# A minibinder against an Aspergillus NmrA-like domain-containing protein

Target sequence: MGAHLLTEQHLASLAAERQITYTAIREGLYSESFPVYTAWFNIHNPMYEIKIPHSGDSPGIAWVKTDDLGEATAKIIFSYVKGSGVFPWVNRVMLLSGPRAISLRETVDILGRVTGKSIKIKEISADEYAELPFKEKYWYRGAILLKDYTSCWEAFKRGEAAVVSPLLGEILDREPEDFKTTVRGLLAR

Starting binder sequence: MDRLIKLFKKLFRVRHNNSDPEEAKKEMEDLVEDFFEENDDDDEELREAIELIVFLIVKYGPI

A model of the two together, with the target as the first chain:
């Protein structure tokens, strides 16, 4: 998240100074990665309480389905490589976001509706969160990643994951899939 | 185009499913090689564009 923004700023600065043509693709957070941001909520064995270092309030996350990103990226590359005309995204930052930003509270409410459970967010401190015994296999990233994710919770509060662009839908020539539909698909697997 | 869409859907799924960037990178490289073997298309420019995007997905993709 933060690395994408810094890279985009650097490329834009170089383009302005040297008249270099560039295109940068910025992706929203994957809908399928929701467990990372909901204390590894398991839709196949749902819990009733999600302990995270965030209240769940807006602005939230413009979740985007990975398949939609894959399709759009393929179309961008095909246009770049095989297009007979002017590549339409020259000197642009292309934000491929989901169709709307939803708060972490709405995210959890959707998870509850899909799984048939009433689920609550319990806000805890970042230090308390880092000490929670997660069973996920991010062992080299798990301990460090939980601490580093303190910055992502602050980024959510600043709205950095909540930016929405119509571009993904325009490239796909359809509406991108919303978070609820993606979660229903994941559950049915 | 349809094969390319299928390739990139697989690439993004691999990146999402695999927490180890080096394992994800290797798996993606194998998918790209299979793509070009199946089509016998020797489009060097397409291969270079795909390989660049795979590099960026591995390095800068969200977890």
């Amino acid at each position: 998240m933060g690395a994408h923004l810094l890279t985009e700023q650097h490329l834009a600065s170089l383009a302005a100074e040297r008249q270099i043509t560039y295109t940068a693709i910025r992706e929203g957070l994957y809908s399928e990665s929701f467990p990372v941001y909901t204390a590894w909520f398991n839709i196949h064995n749902p819990m009733y309480e999600i302990k995270i270092p965030h209240s769940g309030d807006s602005p939230g996350i413009a979740w985007v389905k990975t398949d939609d990103l894959g399709e759009a990226t393929a179309k961008i590359i095909f246009s770049y490589v095989k297009g007979s005309g002017v590549f339409p995204w020259v000197n642009r930052v292309m934000l491929l976001s989901g169709p709307r930003a939803i708060s972490l509270r709405e995210t959890v409410d959707i998870l509850g509706r899909v799984t048939g459970k009433s689920i609550k967010i319990k806000e805890i401190s970042a230090d308390e969160y880092a000490e929670l015994p997660f069973k996920e296999k991010y062992w080299y990233r798990g301990a460090i990643l939980l601490k580093d994710y303190t910055s992502c919770w602050e980024a959510f509060k600043r709205g950095e994951a909540a930016v929405v662009s119509p571009l993904l839908g325009e490239i796909l020539d359809r509406e991108p899939e919303d978070f609820k539909t993606t979660v229903r698909g994941l559950l049915a697997r | 185009m349809d094969r390319l869409i299928k390739l990139f859907k697989k690439l993004f799924r691999v990146r999402h499913n695999n927490s180890d960037p080096e394992e994800a990178k290797k798996e993606m490289e194998d998918l790209v090689e299979d793509f070009f073997e199946e089509n016998d298309d020797d489009d060097e420019e397409l291969r270079e564009a795909i390989e660049l995007i795979v590099f960026l997905i591995v390095k800068y993709g969200p977890i």

All structures and binding outcomes described here are computational predictions, and none has been measured.

## Binder helices 1 and 3 and their adjoining loops

The first candidate combines Leu4Arg and Phe8Ile in helix 1, Asp41Phe in a loop and Ala49Leu in helix 3, and is likely a much looser binder than the starting design, the initial reference. Originally, Leu4 rests against target Ala74 and Phe78, and Phe8 covers target Gly70, Thr73, Ala74 and Ile77, while positions 41 and 49 make little or no contact. The mutant cannot be placed reliably on the target, so its contacts are unknown, although arginine seems ill suited to the nonpolar site of Leu4.

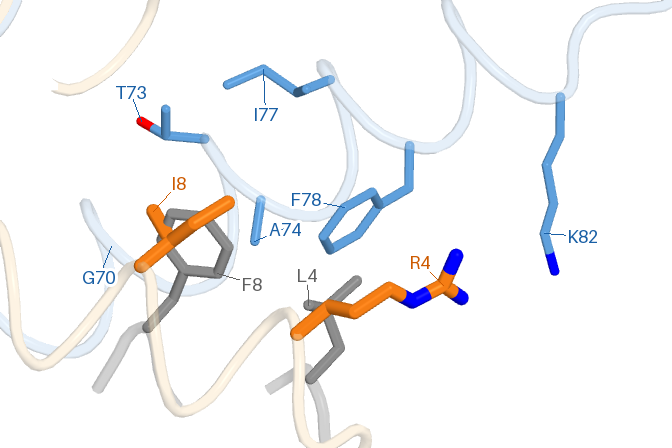
Phe8Ile and Leu4Arg near target Gly70, Ala74, Ile77 and Phe78, with old side chains gray, new ones orange and target residues blue. Here and below, any dashes link polar atoms that lie close in one sampled model; the text counts only contacts that most of the models share.

The Phe12Tyr and Tyr60Asn variant is predicted to bind more strongly and becomes the reference. In helix 1, Tyr12 keeps the ring contacts with target Glu27, Tyr30, Leu69, Gly70 and Thr73, and adds hydrogen bonds to Glu27 and Thr73. In helix 3, position 60 trades contact with target Ala3 for a hydrogen bond to Thr7. The added tyrosine hydroxyl plausibly suits a partly polar site, but either mutation could contribute.

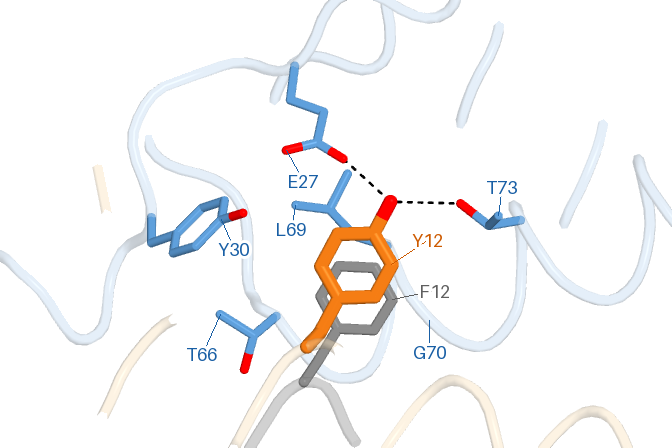
Phe12Tyr among target Glu27, Tyr30, Leu69, Gly70 and Thr73.

Modelling places Asp43Glu with Leu46Arg far below the reference. Loop residue 43 loses its salt bridge to target Lys82, and the binder sits differently. Arg46, in helix 3, still meets target Val81 as leucine does, but brings a positive charge near Lys82, which may be repulsive.

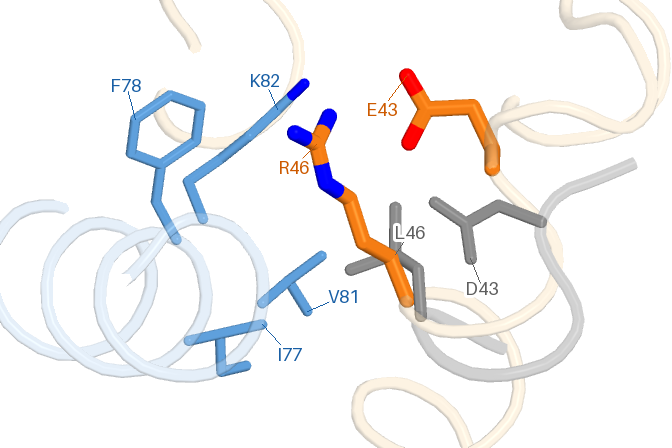
Leu46Arg and Asp43Glu beside target Val81 and Lys82.

Arg13Glu, Ser19Trp, Ile50Pro and Ile53Leu together count as a large predicted loss. Reversing the charge at position 13 in helix 1 removes a salt bridge to target Asp67. Trp19 extends from a loop to target Trp40, Trp139 and Tyr140, where serine only brushes Tyr140. As the binder shifts, position 53 moves from target Ile77 to Thr21, Tyr22 and Tyr80. Position 50 remains peripheral, but a proline there could distort helix 3.

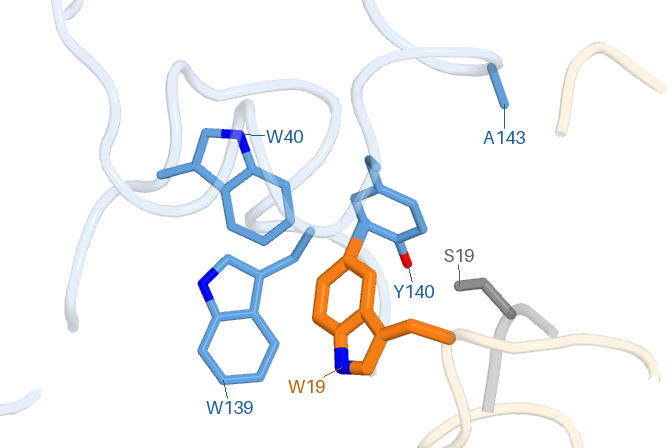
Ser19Trp with target Trp40, Trp139 and Tyr140.

The computed effect of Asn60Asp with Ile63Leu is neutral, and the reference stands. Asp60 still touches target Thr7 but loses the hydrogen bond. At the C terminus, Leu63 reaches target Val36 and Tyr149, whereas isoleucine has only glancing contacts. These changes may offset each other, or may both be minor.

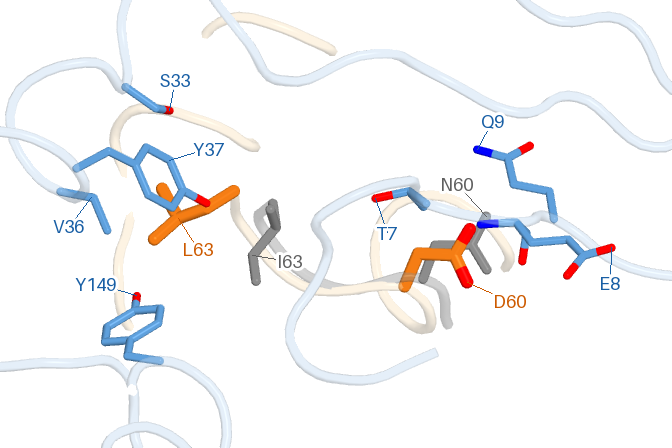
Ile63Leu and Asn60Asp near target Thr7, Val36 and Tyr149.

Phe8His with Ala49Gln is expected to boost binding, and both are carried forward. His8 retains contact with target Gly70, Thr73 and Ala74, reaches Ile77, and forms hydrogen bonds to Thr73 and the Ala74 backbone. Gln49 extends the alanine's contact with target Ile77 to Tyr80 and Val81. Elsewhere, binder Tyr12 loses its bond to target Thr73, and binder Asn60 switches from target Thr7 to Glu27. Broader coverage of the target helix may explain the gain, though neither mutation is tested alone.

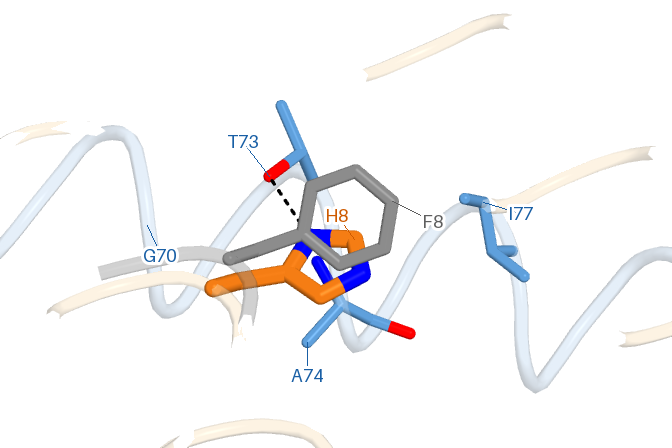
Phe8His against target Gly70, Thr73, Ala74 and Ile77.

## The binder's contacts along target residues 67 to 82 and beyond

His8Val with Lys9Arg likely makes the binder neither tighter nor looser, and is not retained. Val8 keeps target Gly70, Thr73 and Ala74 but gives up Ile77 and the histidine's hydrogen bonds, while binder Tyr12 regains its bond to Thr73. Where Lys9 simply touches target Asp67, Arg9 bonds to that residue's backbone, contacts Gly70 and forms a salt bridge with Glu71, but also approaches the positive Arg174. The histidine's hydrogen bonds thus appear replaceable.

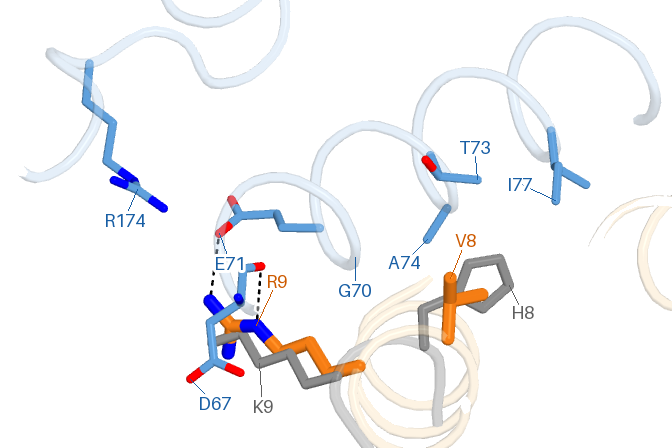
His8Val and Lys9Arg with target Asp67, Gly70, Glu71, Thr73, Ala74 and Arg174.

The Leu4Phe and Asn60Asp variant is modelled as a much weaker binder than the reference. Phe4 adds target Ile77 to the leucine's contacts with Ala74 and Phe78, but binder His8 loses its hydrogen bonds, suggesting that the ring disturbs its neighbors. Asp60 loses the asparagine's contacts with target His4 and Glu27. Although Asn60Asp appears in an earlier neutral pair, this position now faces a glutamate, where a negative charge may be less welcome.

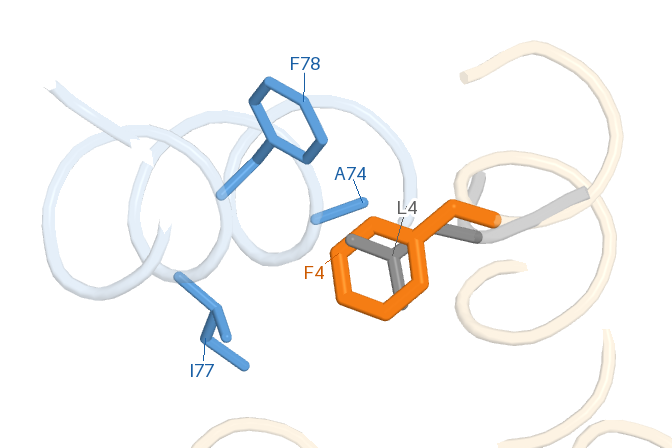
Leu4Phe beside target Ala74, Ile77 and Phe78.

The prediction for Leu56Glu with Gly61Tyr falls below the reference. In helix 3, position 56 loses its hydrophobic contact with target Ile25, and the glutamate only grazes His4 and Thr7. Tyr61 reaches target Tyr140 from the C-terminal loop, where glycine makes little contact, but binder Pro62 loses a backbone hydrogen bond to target Ser33. Both the new charge and the loss of glycine's flexibility are possible causes.

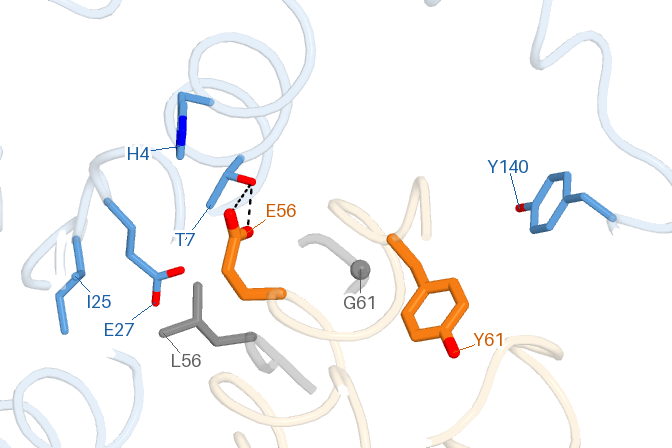
Leu56Glu and Gly61Tyr near target His4, Thr7, Ile25 and Tyr140.

Met1Gln with Asp43Asn amounts to a predicted loss in binding. At the N terminus, Gln1 keeps target Phe78 but lacks the methionine's contact with Lys75. The uncharged Asn43 cannot form the salt bridge to target Lys82. Each mutation removes an interaction, and their shares cannot be separated.

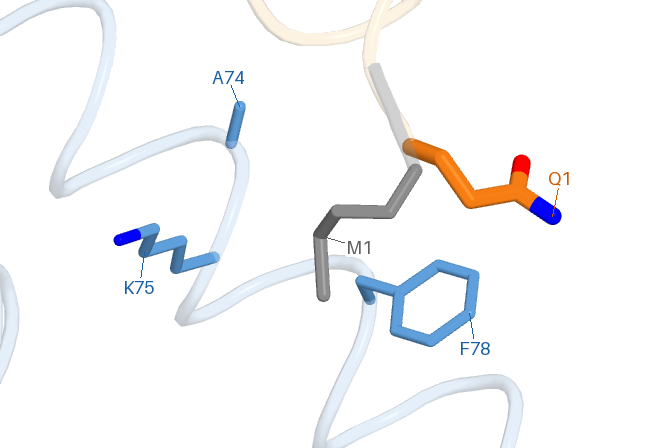
Met1Gln next to target Ala74, Lys75 and Phe78.

The modelled effect of His8Phe, Tyr12Ser, Asp41Asn and Leu46Met is strongly detrimental. Ser12 touches target Thr66 and bonds to the Gly70 backbone, but abandons the tyrosine's contacts with Glu27, Tyr30, Leu69 and Thr73. Phe8 covers the histidine's site without its hydrogen bonds, position 41 stays off the interface, and Met46 adds target Lys82 to Val81. The binder shifts and helix 3 loses contacts, plausibly because serine leaves the aromatic site at position 12 unfilled.

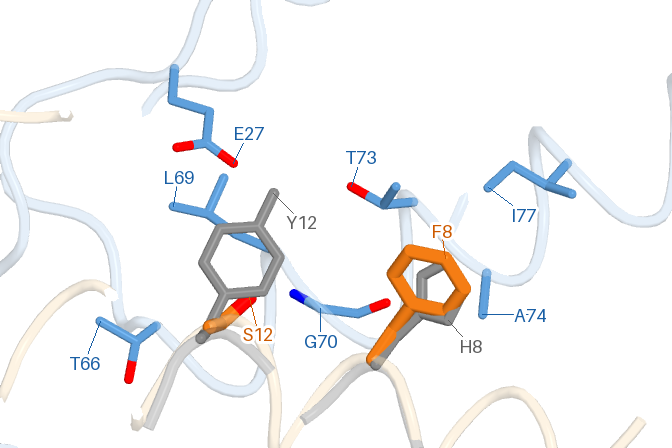
His8Phe and Tyr12Ser with target Glu27, Thr66, Leu69, Gly70, Thr73 and Ile77.

Leu4Tyr, Ile5Tyr, Asn60Val and Gly61Tyr together are expected to reduce binding sharply. Tyr4 keeps the leucine's partners and bonds to the backbone of target Ala74, while position 5 exchanges target Glu71 for Lys75. Val60 loses target His4 and Glu27, and Tyr61 hardly engages the target. Binder Met1 and His8 also lose contacts, suggesting that adjacent tyrosines crowd the start of helix 1.

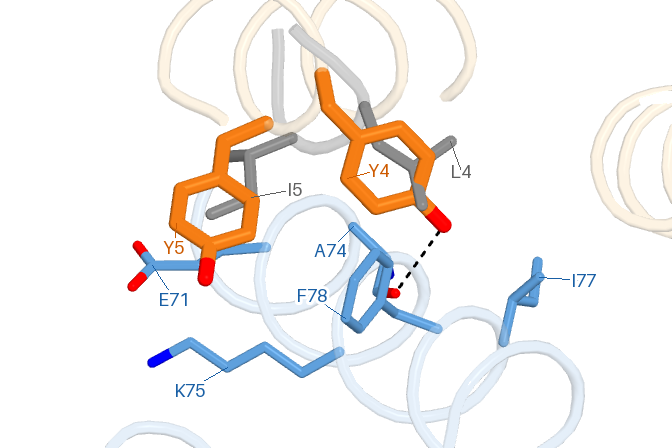
Ile5Tyr and Leu4Tyr along target Glu71, Ala74, Lys75 and Phe78.

Leu4Tyr with Lys9Ile likely yields a looser binder than the reference. Here Tyr4 retains target Phe78 but loses Ala74. Ile9 touches target Gly70 as well as Asp67, but removes a positive charge beside that aspartate. A poorer fit at position 4, poorer charge complementarity, or both could be responsible.

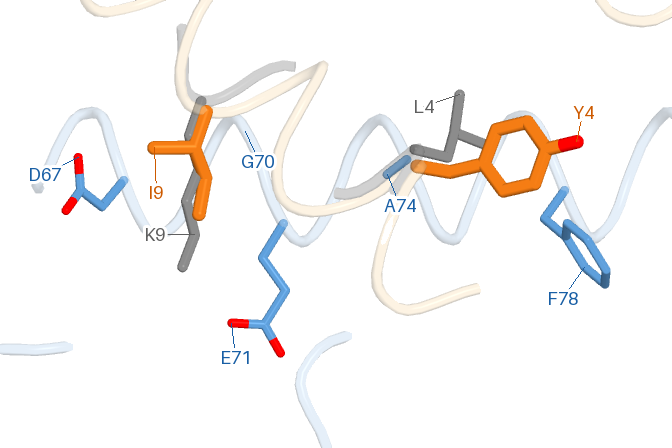
Lys9Ile and Leu4Tyr near target Asp67, Gly70, Ala74 and Phe78.

## Binder helix 1 and the peripheral loops

The variant carrying His8Val, Asp43Ser, Ile53Leu and Pro62Gly is predicted to be a stronger binder and becomes the reference. Val8 again covers target Gly70, Thr73 and Ala74 without hydrogen bonds, and binder Tyr12 recovers its bond to Thr73. Leu53 preserves the isoleucine's contacts with target Thr73 and Ile77. Gly62 gives up the proline's contacts with target Ser33 and Tyr140, while binder Gly61 gains a backbone bond to target Arg141, perhaps because the tail is freer to settle. Ser43 forgoes the salt bridge to target Lys82, which is therefore dispensable here. The contacts do not single out a source of the gain.

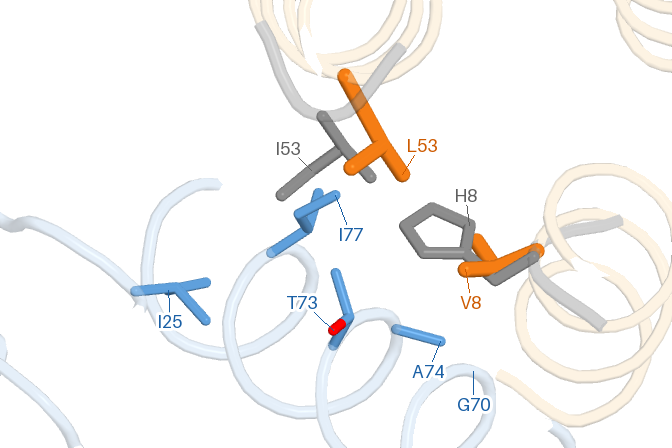
His8Val and Ile53Leu against target Gly70, Thr73, Ala74 and Ile77.

Modelling places Lys9Arg with Asp40Pro level with the reference, which is kept. Arg9 preserves the lysine's contacts with target Asp67 and Gly70, and again adds the Asp67 backbone bond and Glu71 salt bridge. Repulsion from target Arg174 may cancel these additions. Loop position 40 has no consistent contact with either side chain.

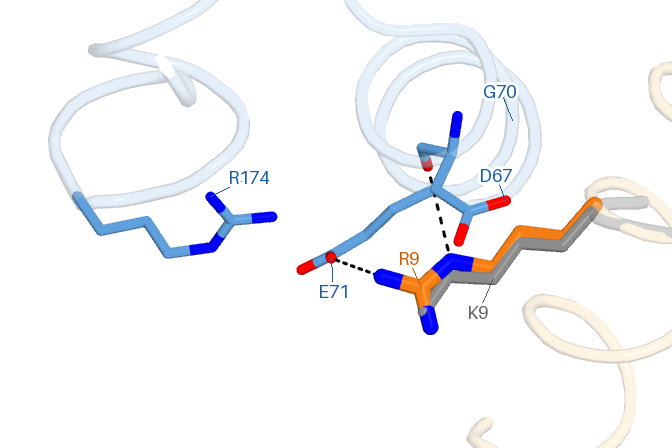
Lys9Arg among target Asp67, Gly70, Glu71 and Arg174.

Ser19Thr with Ile63Gln ranks as a predicted loss. Thr19 meets target Trp139, whereas serine only skims Arg141. Gln63 lies against target Leu29 and Tyr30, losing the isoleucine's contacts with Ser33 and Arg141 and its backbone hydrogen bond to Tyr30. The polar replacement may anchor the tail less well.

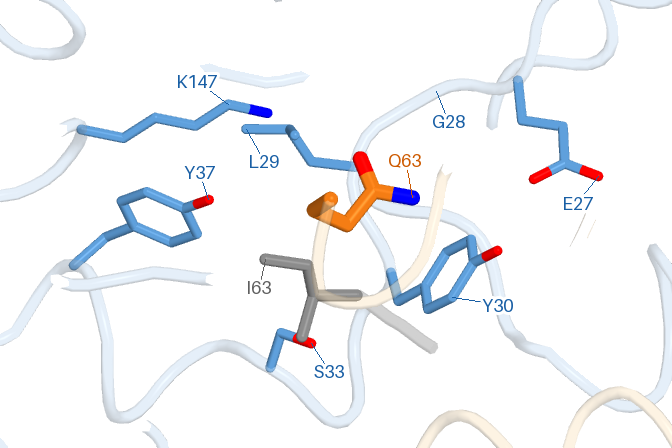
Ile63Gln near target Leu29, Tyr30 and Ser33.

The computed effect of Lys9Arg with Ser19Thr is neutral, so neither is adopted. Arg9 repeats its polar contacts with target Asp67 and Glu71, still close to Arg174, and Thr19 now touches target Tyr140. Since Ser19Thr is tolerated here, Ile63Gln is the likelier cause of the preceding loss.

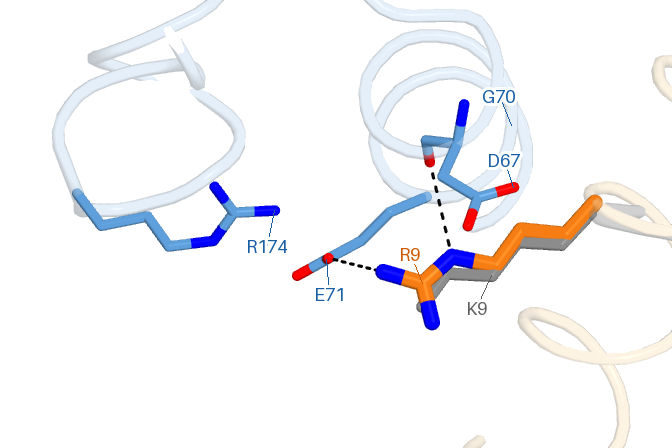
Lys9Arg beside target Asp67, Glu71 and Arg174.

Met1Gln, Leu4Phe, Lys9Tyr and Arg13Ala together are expected to reduce binding severely. In the reference, Met1 and Leu4 flank target Phe78, Lys9 touches target Asp67 and Gly70, and Arg13 forms the salt bridge with Asp67. No dependable binding arrangement emerges for the mutant. Altering the hydrophobic N terminus while removing both positive charges beside Asp67 may leave helix 1 poorly anchored.

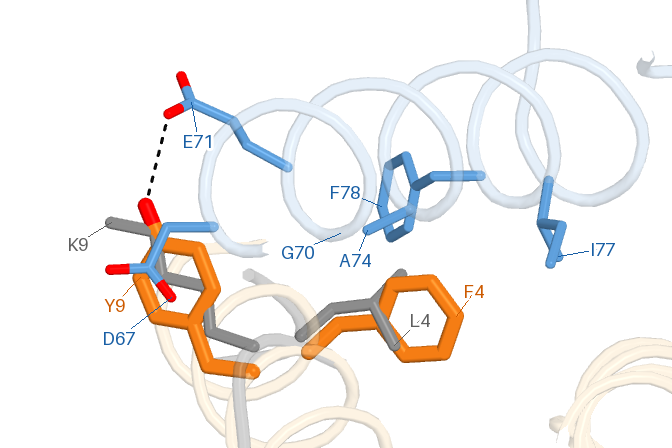
Lys9Tyr and Leu4Phe with target Asp67, Gly70, Ala74 and Phe78.

## The interface as a whole

The best design carries Phe8Val, Phe12Tyr, Asp43Ser, Ala49Gln, Ile53Leu, Tyr60Asn and Pro62Gly. Its interface is modelled with confidence, and it is predicted to bind far better than the starting design.

Final binder sequence: MDRLIKLVKKLYRVRHNNSDPEEAKKEMEDLVEDFFEENDDDSEELREQIELLVFLIVKNGGI

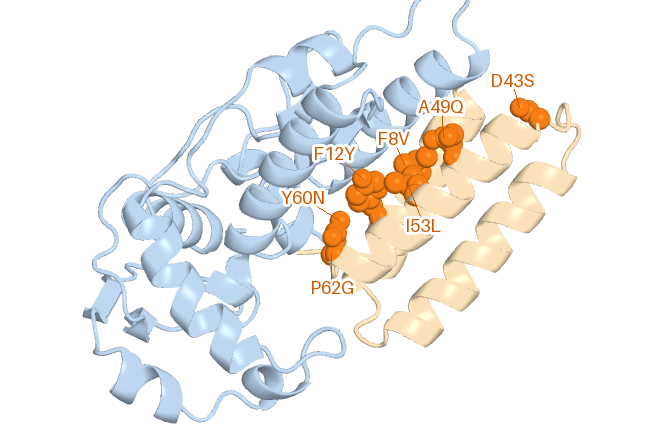
The final complex, with the target pale blue, the binder pale orange and side chains that differ from the start as orange spheres.

The predictions favor a binder whose helix 1 lies along the target helix spanning Asp67 to Phe78, with the caveat that every candidate changes several residues at once. Binder Met1, Leu4 and Ile5 supply aliphatic contacts around target Ala74 and Phe78. Position 8, over target Gly70 and Ala74, accepts histidine or valine and need not form hydrogen bonds. Tyrosine suits position 12, filling the site beside target Tyr30 and Leu69 while bonding to Glu27 and Thr73. Positive side chains are favored near target Asp67, with arginine at 13 and either lysine or arginine at 9.

On helix 3, the favored residues are Leu46 against target Val81, Gln49 against target Tyr80, and leucine or isoleucine at 53 against target Thr73 and Ile77. The tail is modelled best with glycines at 61 and 62 and a hydrophobic residue at 63, allowing backbone bonds to target Arg141 and Tyr30.

Changes to avoid, because they appear only in candidates predicted to bind worse, include aromatic or charged residues at position 4, serine at 12, loss of the positive charge at 9 or 13, arginine at 46 near target Lys82, proline within helix 3, tyrosine at 61, and glutamine at either terminus.